# Mutating a nanobody against a Williamsia acetyltransferase

The target was an acetyltransferase (GNAT) family protein from Williamsia.

Target sequence: MPSAHGVVNPVSPRPSGHGPTTPNARVWVAHTPDQAVGMVCLTEYTRMPSPRTSAAGSWGYLGHLYVRPEYRGVGIGARLVDCLLHNAEVRGYRKVILSPSELSMPLYSRHGFTRDNDVMVRRL

Starting nanobody, numbered sequentially along the chain: QVQLQESGGGLVQAGGSLRLSCAVSGITISDYTMYWYRQAPGKQRELVAIIFTDDFTLYADSAKGRFTISRDNTKNTVYLQMDNLKPEDTAVYYCNAYRDGTSYWGQGTQVTVSS

In silico complex, binder last:
């Protein structure tokens, strides 16, 4: 089996008083020795308690999953998703959500994602 | 009963090397994705390195080119070779075994890198 070294970069940008999605993002980057070949981002969201729910909690949004075309088909995307989901579990997130493309649906389904039709969208 | 025991930590000068070991009992590590995480004072626990069941590896950018994860399935042990250590690498290092939502943690080993 060839030794492929991937590098995952869990970068937490410096906190600011503004831009809540940036301070709460973790980015993983897969590398060969020569270049970055893929990435994925996990953004943390925290839900405040409300009168109808007694529990606060954090959940994650998976975004920016990308693998360079010349490196597709060798499992880098799946490994990035695995790393992201493990980190979400380590951090205690209640769920991870995403917005899939038609091409990415099989990958996410294999990782246990299912559709949830309770989301309403208002485009601006 | 599943146990993960990290060892090999200690005090080392900047530029030095350490090899961490994670001896595992109660599960067979070849069936698990194995992780090293670390936690520095005042920081969240962060990923360092991963070795998957097929021996594919991934590293955090801070570890790239300096750290190497490996395992010996006959000894049921995972390793982290750390070279060119920097004061920023000072943390408690944790081994983790993960499969299908089940996660096992060790107690951690302290690594302290002096300038």
């Amino acid at each position: 089996m060839p030794s492929a070294h991937g590098v995952v970069n869990p970068v937490s940008p410096r906190p600011s008083g503004h831009g809540p999605t940036t301070p709460n993002a973790r980015v993983w980057v897969a590398h060969t020795p020569d270049q970055a070949v893929g990435m994925v981002c996990l953004t943390e969201y925290t839900r405040m308690p409300s009168p109808r729910t007694s529990a606060a909690g954090s959940w994650g949004y998976l975004g920016h999953l990308y693998v360079r075309p010349e490196y597709r088909g060798v499992g880098i995307g799946a490994r990035l998703v695995d790393c992201l989901l493990h980190n979400a579990e380590v951090r205690g997130y209640r769920k991870v959500i995403l917005s899939p493309s038609e091409l990415s649906m099989p990958l996410y389904s294999r990782h246990g994602f299912t559709r949830d039709n309770d989301v309403m969208v208002r485009r601006l | 009963q599943v146990q993960l025991q990290e060892s090999g930590g200690g005090l080392v000068q900047a530029g030095g090397s350490l090899r961490l070991s994670c001896a595992v009992s109660g599960i067979t590590i070849s069936d698990y994705t194995m992780y090293w995480y670390r936690q520095a004072p005042g920081k969240q626990r962060e990923l360092v390195a991963i070795i998957f069941t097929d021996d594919f590896t991934l590293y955090a950018d801070s570890a790239k080119g300096r750290f190497t994860i490996s395992r010996d399935n006959t000894k049921n042990t995972v390793y982290l070779q750390m070279d060119n250590l920097k004061p920023e690498d000072t943390a408690v290092y944790y081994c983790n075994a993960y499969r299908d939502g089940t996660s096992y943690w060790g107690q951690g080993t302290q690594v302290t890198v002096s300038s």

Every structure and outcome here was predicted, and none was measured.

## CDR2 and the target's N-terminal stretch

The first trial made the binder mutation T57I in CDR2, where the threonine only grazed target A4 and G6. Assessed against the target, the variant showed about the same predicted affinity, and the starting design stayed in place. The isoleucine could not be placed reliably, but the threonine had probably contributed little that could be lost.

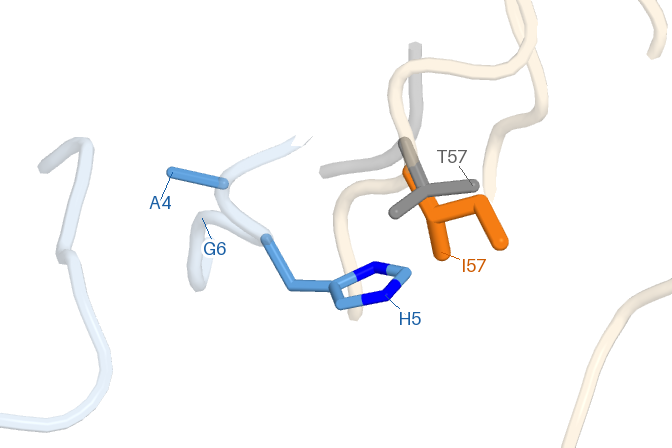
T57I near target A4, H5 and G6, with the old side chain in gray, the new one in orange and target residues in blue. Only one of the repeated predictions is pictured each time, with dashes for its possible hydrogen bonds; the text goes by what most predictions agree on, which may be fewer bonds.

Next came L58R, replacing a binder leucine that rested against target G6 and V8. This mutation was expected to lower affinity and was not kept. There was no dependable structure for the variant, though a charged arginine plausibly suited this small, nonpolar surface less well than leucine did.

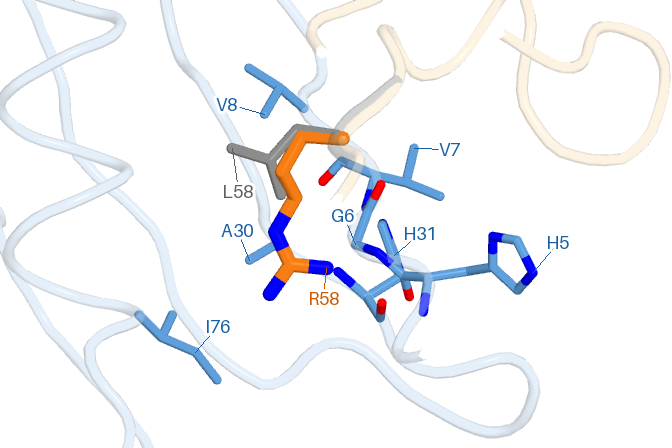
L58R laid onto the earlier design's pose, with target H5 to V8, A30, H31 and I76.

T57L returned to the binder threonine at the edge of target A4 and G6. According to the prediction, the variant bound much like the best design so far, which it did not replace. Its contacts were uncertain. With isoleucine and leucine both neutral, extra hydrophobic bulk here seemed to offer nothing.

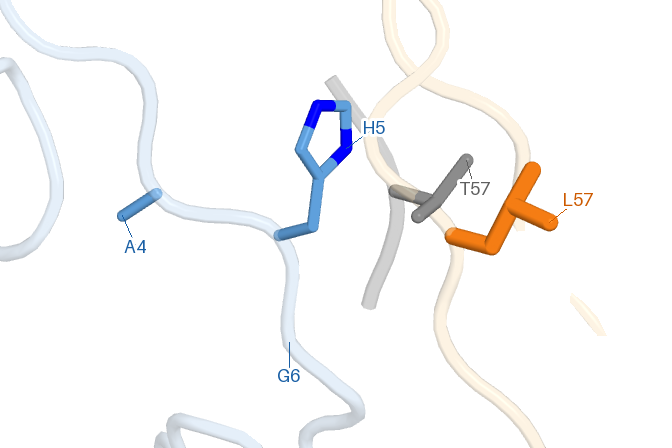
T57L beside target A4, H5 and G6.

## CDR2 around target R79

F52W enlarged a binder ring that lay against target R79. My read of the prediction was a probable gain in affinity, and this variant became the best design so far. The tryptophan kept the R79 contact and added a hydrogen bond to target D82, while a backbone hydrogen bond between binder A60 and target V8 disappeared. An indole offers a broader face than phenylalanine as well as an NH donor, and either feature may have helped on this helix.

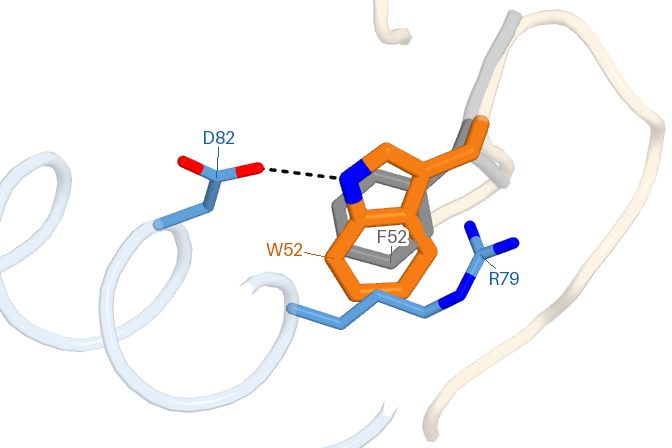
F52W with target R79 and D82.

With W52 carried forward, F56H changed a binder phenylalanine that now touched target M1, P2 and R79. The predicted change in binding was a large decrease, so F56 stayed. No trustworthy pose emerged. Histidine is smaller and more polar, which suggested that this position needed a hydrophobic side chain and that a flat ring alone was not enough.

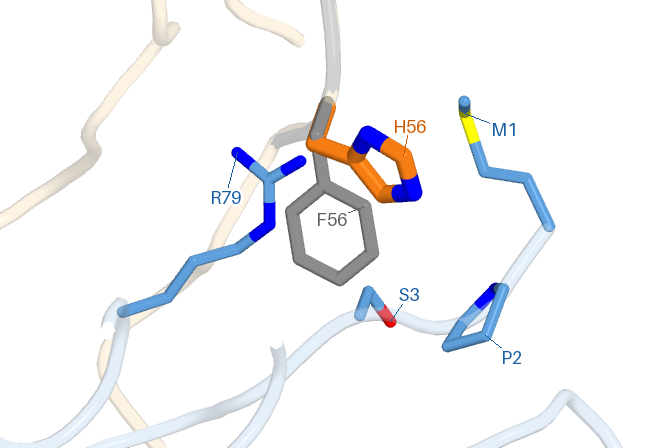
F56H laid onto the earlier design's pose, with target M1, P2, S3 and R79.

## The three CDRs along the helix from R79 to E89

The next trial paired Y35T in the binder's CDR1 with F56W. Y35 had leaned on target H86, and F56 on target M1, P2 and R79. With both applied, modelled binding was greatly reduced, and the pair was dropped. Neither new side chain could be located with confidence. Losing the ring at 35 or crowding the space at 56 could have been responsible, and the trial did not separate them.

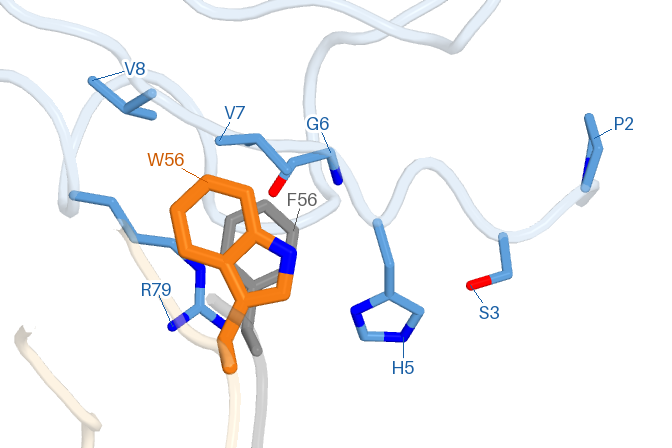
F56W with target P2, S3, H5 to V8 and R79.

D55N and G101A also came together. Binder D55 had no consistent partner on the target, and G101 in CDR3 only brushed target E89. Set against the target, the variant showed essentially no change in predicted affinity, and neither mutation was carried forward. N55 likewise found no steady partner, and A101 still just reached E89. Both positions were probably too peripheral for a lost charge or an added methyl group to matter.

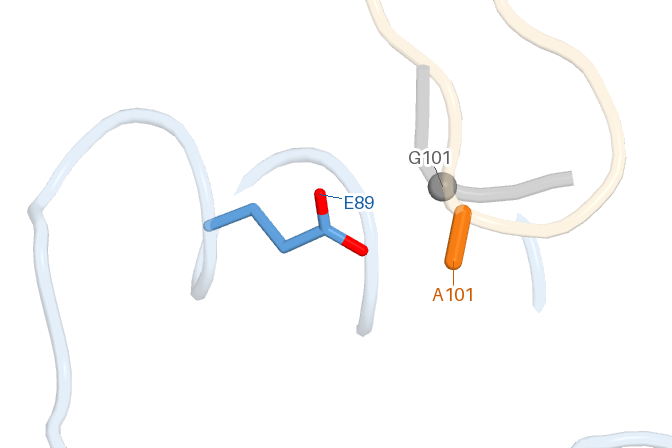
G101A beside target E89.

W52P removed the binder indole that contacted target R79 and hydrogen-bonded to target D82. It was expected to lower affinity sharply, and W52 was retained. The model gave no reliable arrangement for the variant. Proline has neither a broad face nor a hydrogen-bond donor, and its constrained backbone may also have distorted CDR2.

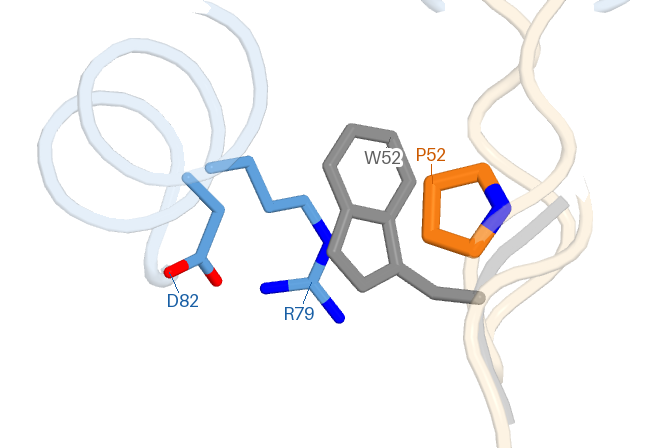
W52P with target R79 and D82.

Y35I and Y98D replaced two binder tyrosines that both lay against target H86. Y98, in CDR3, also touched target E89 and hydrogen-bonded to it. According to the prediction, the variant bound far worse than the best design so far, and it was discarded. Its contacts were unresolved. Two rings had gone from around H86, and the aspartate might have repelled E89, but this result alone could not apportion the loss.

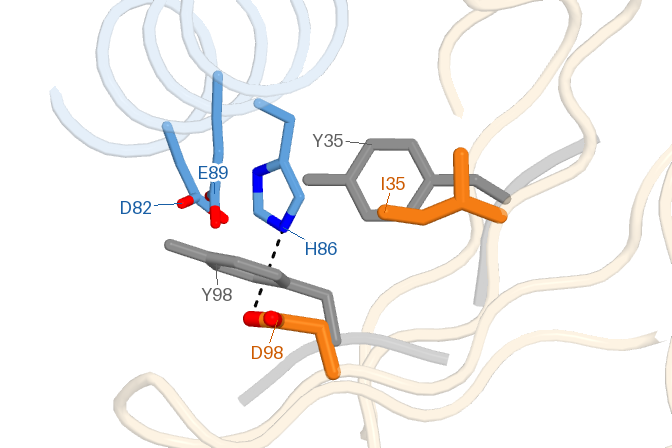
Y98D and Y35I with target D82, H86 and E89.

Y35I was then tried alone, changing just one of the binder's rings on target H86. I read the prediction as a large loss in affinity, and Y35 stayed. Although the pose was uncertain, this showed that Y35I could cause a steep drop without Y98D. A short, branched isoleucine probably could not reproduce the tyrosine's contact with the histidine.

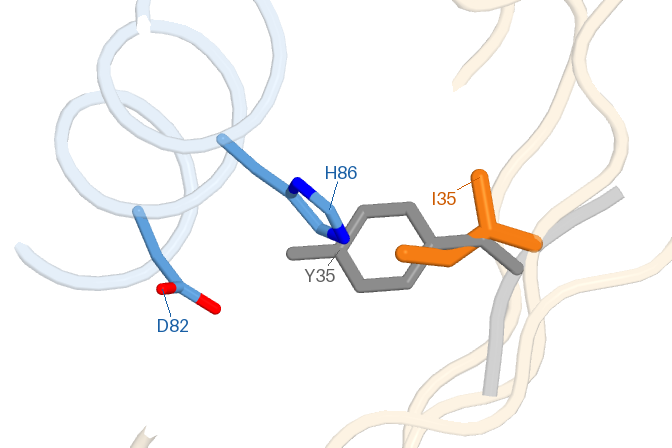
Y35I with target D82 and H86.

W52Y put a different aromatic residue where the binder's tryptophan met target R79 and D82. The computed effect on binding was a large decrease, leaving the best design so far unchanged. The tyrosine's placement remained in doubt. Since it also has a ring and a donor, the result suggested that the indole's particular size and shape mattered.

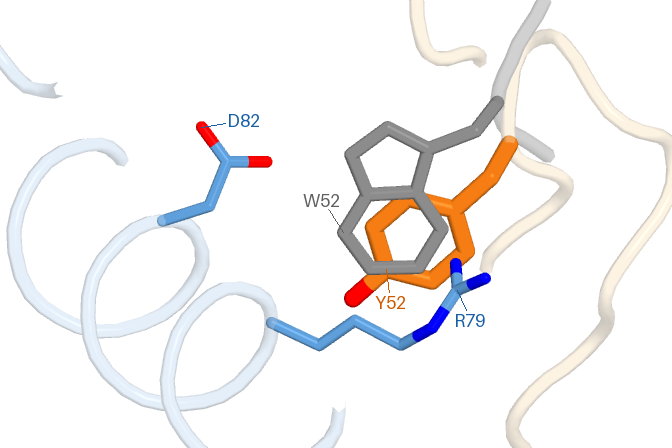
W52Y with target R79 and D82.

Y35L exchanged the binder tyrosine on target H86 for leucine. With this mutation, predicted binding was much reduced, and it was set aside. No firm contacts could be assigned. Leucine branches farther from the backbone than isoleucine, so the shared problem was more likely the missing tyrosine than the position of the branch.

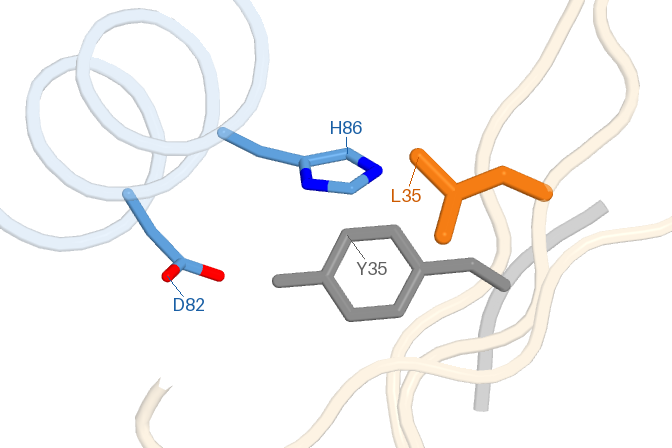
Y35L with target D82 and H86.

Y98F removed only the hydroxyl from the binder tyrosine that touched target H86 and hydrogen-bonded to target E89. Evaluated against the target, the variant showed a predicted loss in affinity and was not adopted. F98 kept H86 but let go of E89. Elsewhere, binder N96 gained packing against H86, and binder S103 formed a hydrogen bond to E89. Binder I50 lost its contact with target C83, and binder Y59 lost a backbone hydrogen bond to target G6. The hydroxyl may therefore have helped to seat the binder as a whole.

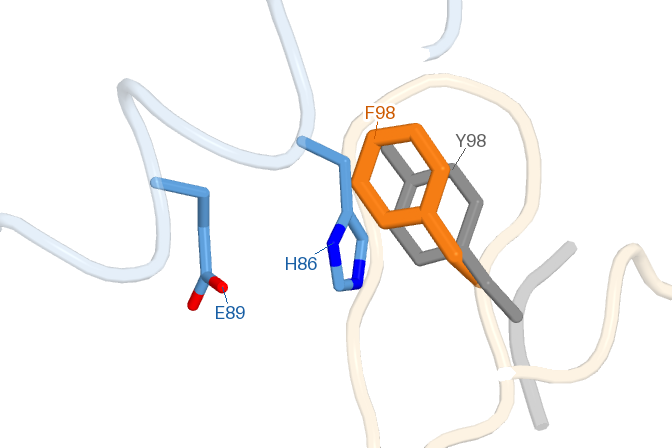
Y98F with target H86 and E89.

W52Y and Y98F were next combined, altering the binder's contacts with target R79 and D82 at one position and target H86 and E89 at the other. The pair was expected to lower affinity greatly and was not kept. It yielded no convincing pose. Each mutation had been unfavorable alone, and nothing suggested that one compensated for the other.

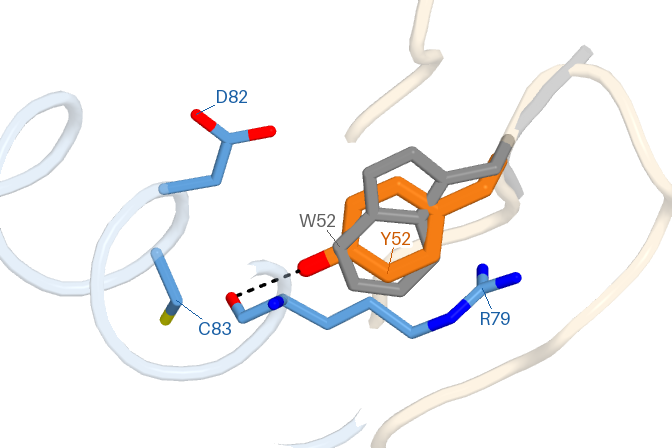
W52Y with target R79, D82 and C83.

Y98V put a small, branched side chain in place of the binder tyrosine on target H86 and E89. The prediction had it binding far worse than the best design so far, so Y98 remained. The valine's contacts could not be established. The drop was steeper than with phenylalanine, implying that the ring contributed something beyond holding the hydroxyl.

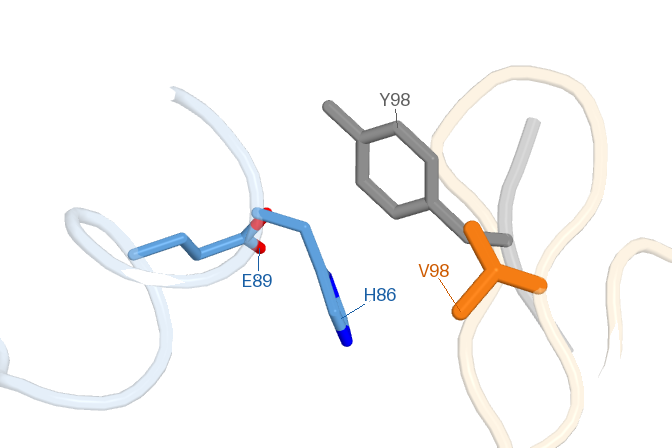
Y98V with target H86 and E89.

Y35K brought a flexible, positively charged side chain to the binder position that rested on target H86. My read of the model was a probable large loss in affinity, and the tyrosine was kept. Again the structure was unreliable. Lysine has reach but no flat face, and together with the isoleucine and leucine results this pointed to a need for the aromatic ring.

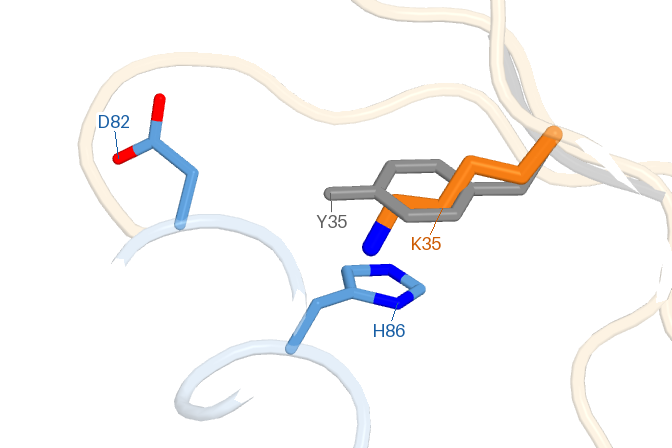
Y35K laid onto the earlier design's pose, with target D82 and H86.

## Positions 56 and 58 of CDR2

F56L and L58M were made together on the design carrying only F52W. There, binder F56 touched target M1, P2 and R79, and binder L58 touched target A4. With both applied, predicted binding was enhanced, and the variant became the best design so far.

The pose shifted. L56 now met target T32, V37 and I76, while M58 met target W28, V29 and C83. Binder Y35 gained contact with C83, binder Y37 traded its packing and hydrogen bond with target H86 for a hydrogen bond to target N87, and binder R45 made a backbone hydrogen bond to target R91. Binder W52 lost its hydrogen bond to target D82, which was evidently dispensable in this pose. The strand and helix may have given CDR2 a firmer seat than the N-terminal stretch had, though neither mutation could be credited alone.

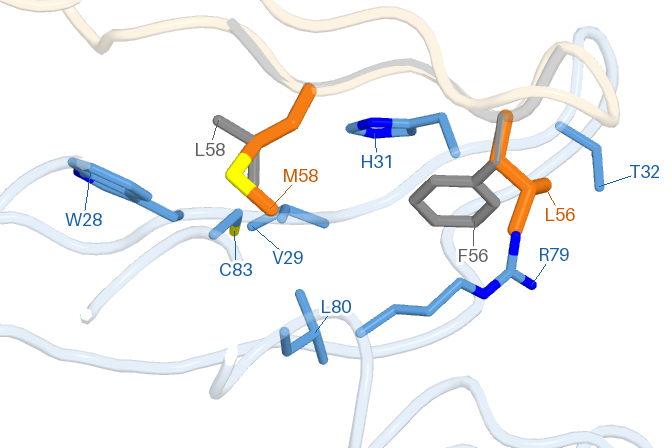
F56L and L58M, with the old binder laid onto the new pose, among target W28, V29, H31, T32, R79, L80 and C83.

L56I then changed the branching of the binder leucine that lay against target T32, V37 and I76. Assessed against the target, the variant showed a predicted gain in affinity and was carried forward. I56 settled on target A30, binder W52 gained contacts with target I76 and L80, and binder L47 reached target N87. Binder Y35 and M58 both lost contact with target C83, as did binder R45 with target V90. Because the two isomers are the same size, the benefit probably came from shape, perhaps by letting W52 sit more fully against the helix.

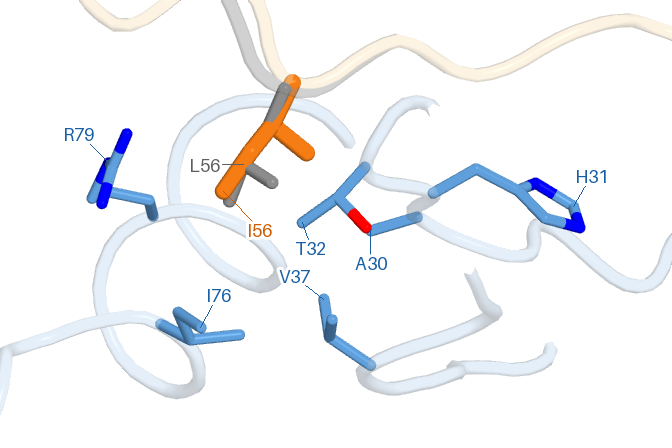
L56I with target A30, H31, T32, V37, I76 and R79.

## The interface as a whole

The best design overall carried F52W, F56I and L58M. It was predicted to bind far better than the starting nanobody, and its interface was modelled with confidence.

Final sequence: QVQLQESGGGLVQAGGSLRLSCAVSGITISDYTMYWYRQAPGKQRELVAIIWTDDITMYADSAKGRFTISRDNTKNTVYLQMDNLKPEDTAVYYCNAYRDGTSYWGQGTQVTVSS

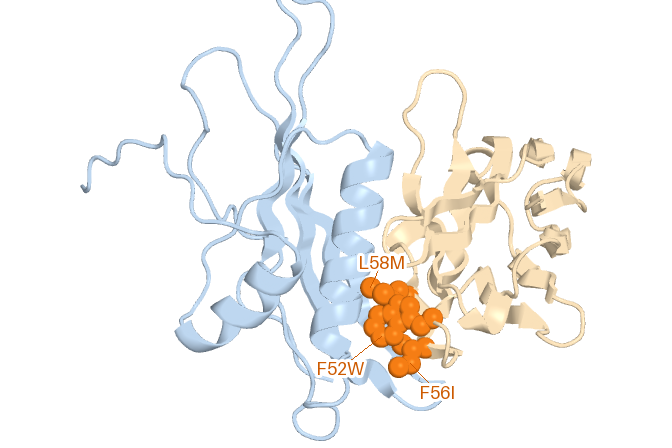
The whole final complex, with the target in pale blue, the binder in pale orange and the side chains that differ from the start as orange spheres.

The predictions favored a hydrophobic CDR2 spanning a target strand and helix. Tryptophan was the preferred residue at binder position 52, where it covered target A30, I76, R79, L80 and C83. Beside it, they favored isoleucine at 56 on target A30, accompanied by methionine at 58 on target W28, V29, A30 and L80, although the methionine was never tested alone. Binder D54 added a salt bridge to target R79, and binder T57 formed a backbone hydrogen bond with target H31.

Farther along the helix, the predictions favored keeping tyrosines at binder positions 35 and 98 against target H86, which also hydrogen-bonded to binder N96. Those tyrosines were tested only before the pose shifted, and the bond from Y98 to target E89 was absent from the final model. Unmutated framework residues extended the interface, with binder Y37 bonding to target N87, binder Y37 and W105 resting on target V90, and binder Q44 and R45 bonding to target R91.

The predictions disfavored nonaromatic replacements at binder positions 35 and 98, removal of the hydroxyl at 98, proline or tyrosine at 52, histidine at 56 and arginine at 58. The mutations tried at 55, 57 and 101 made little predicted difference.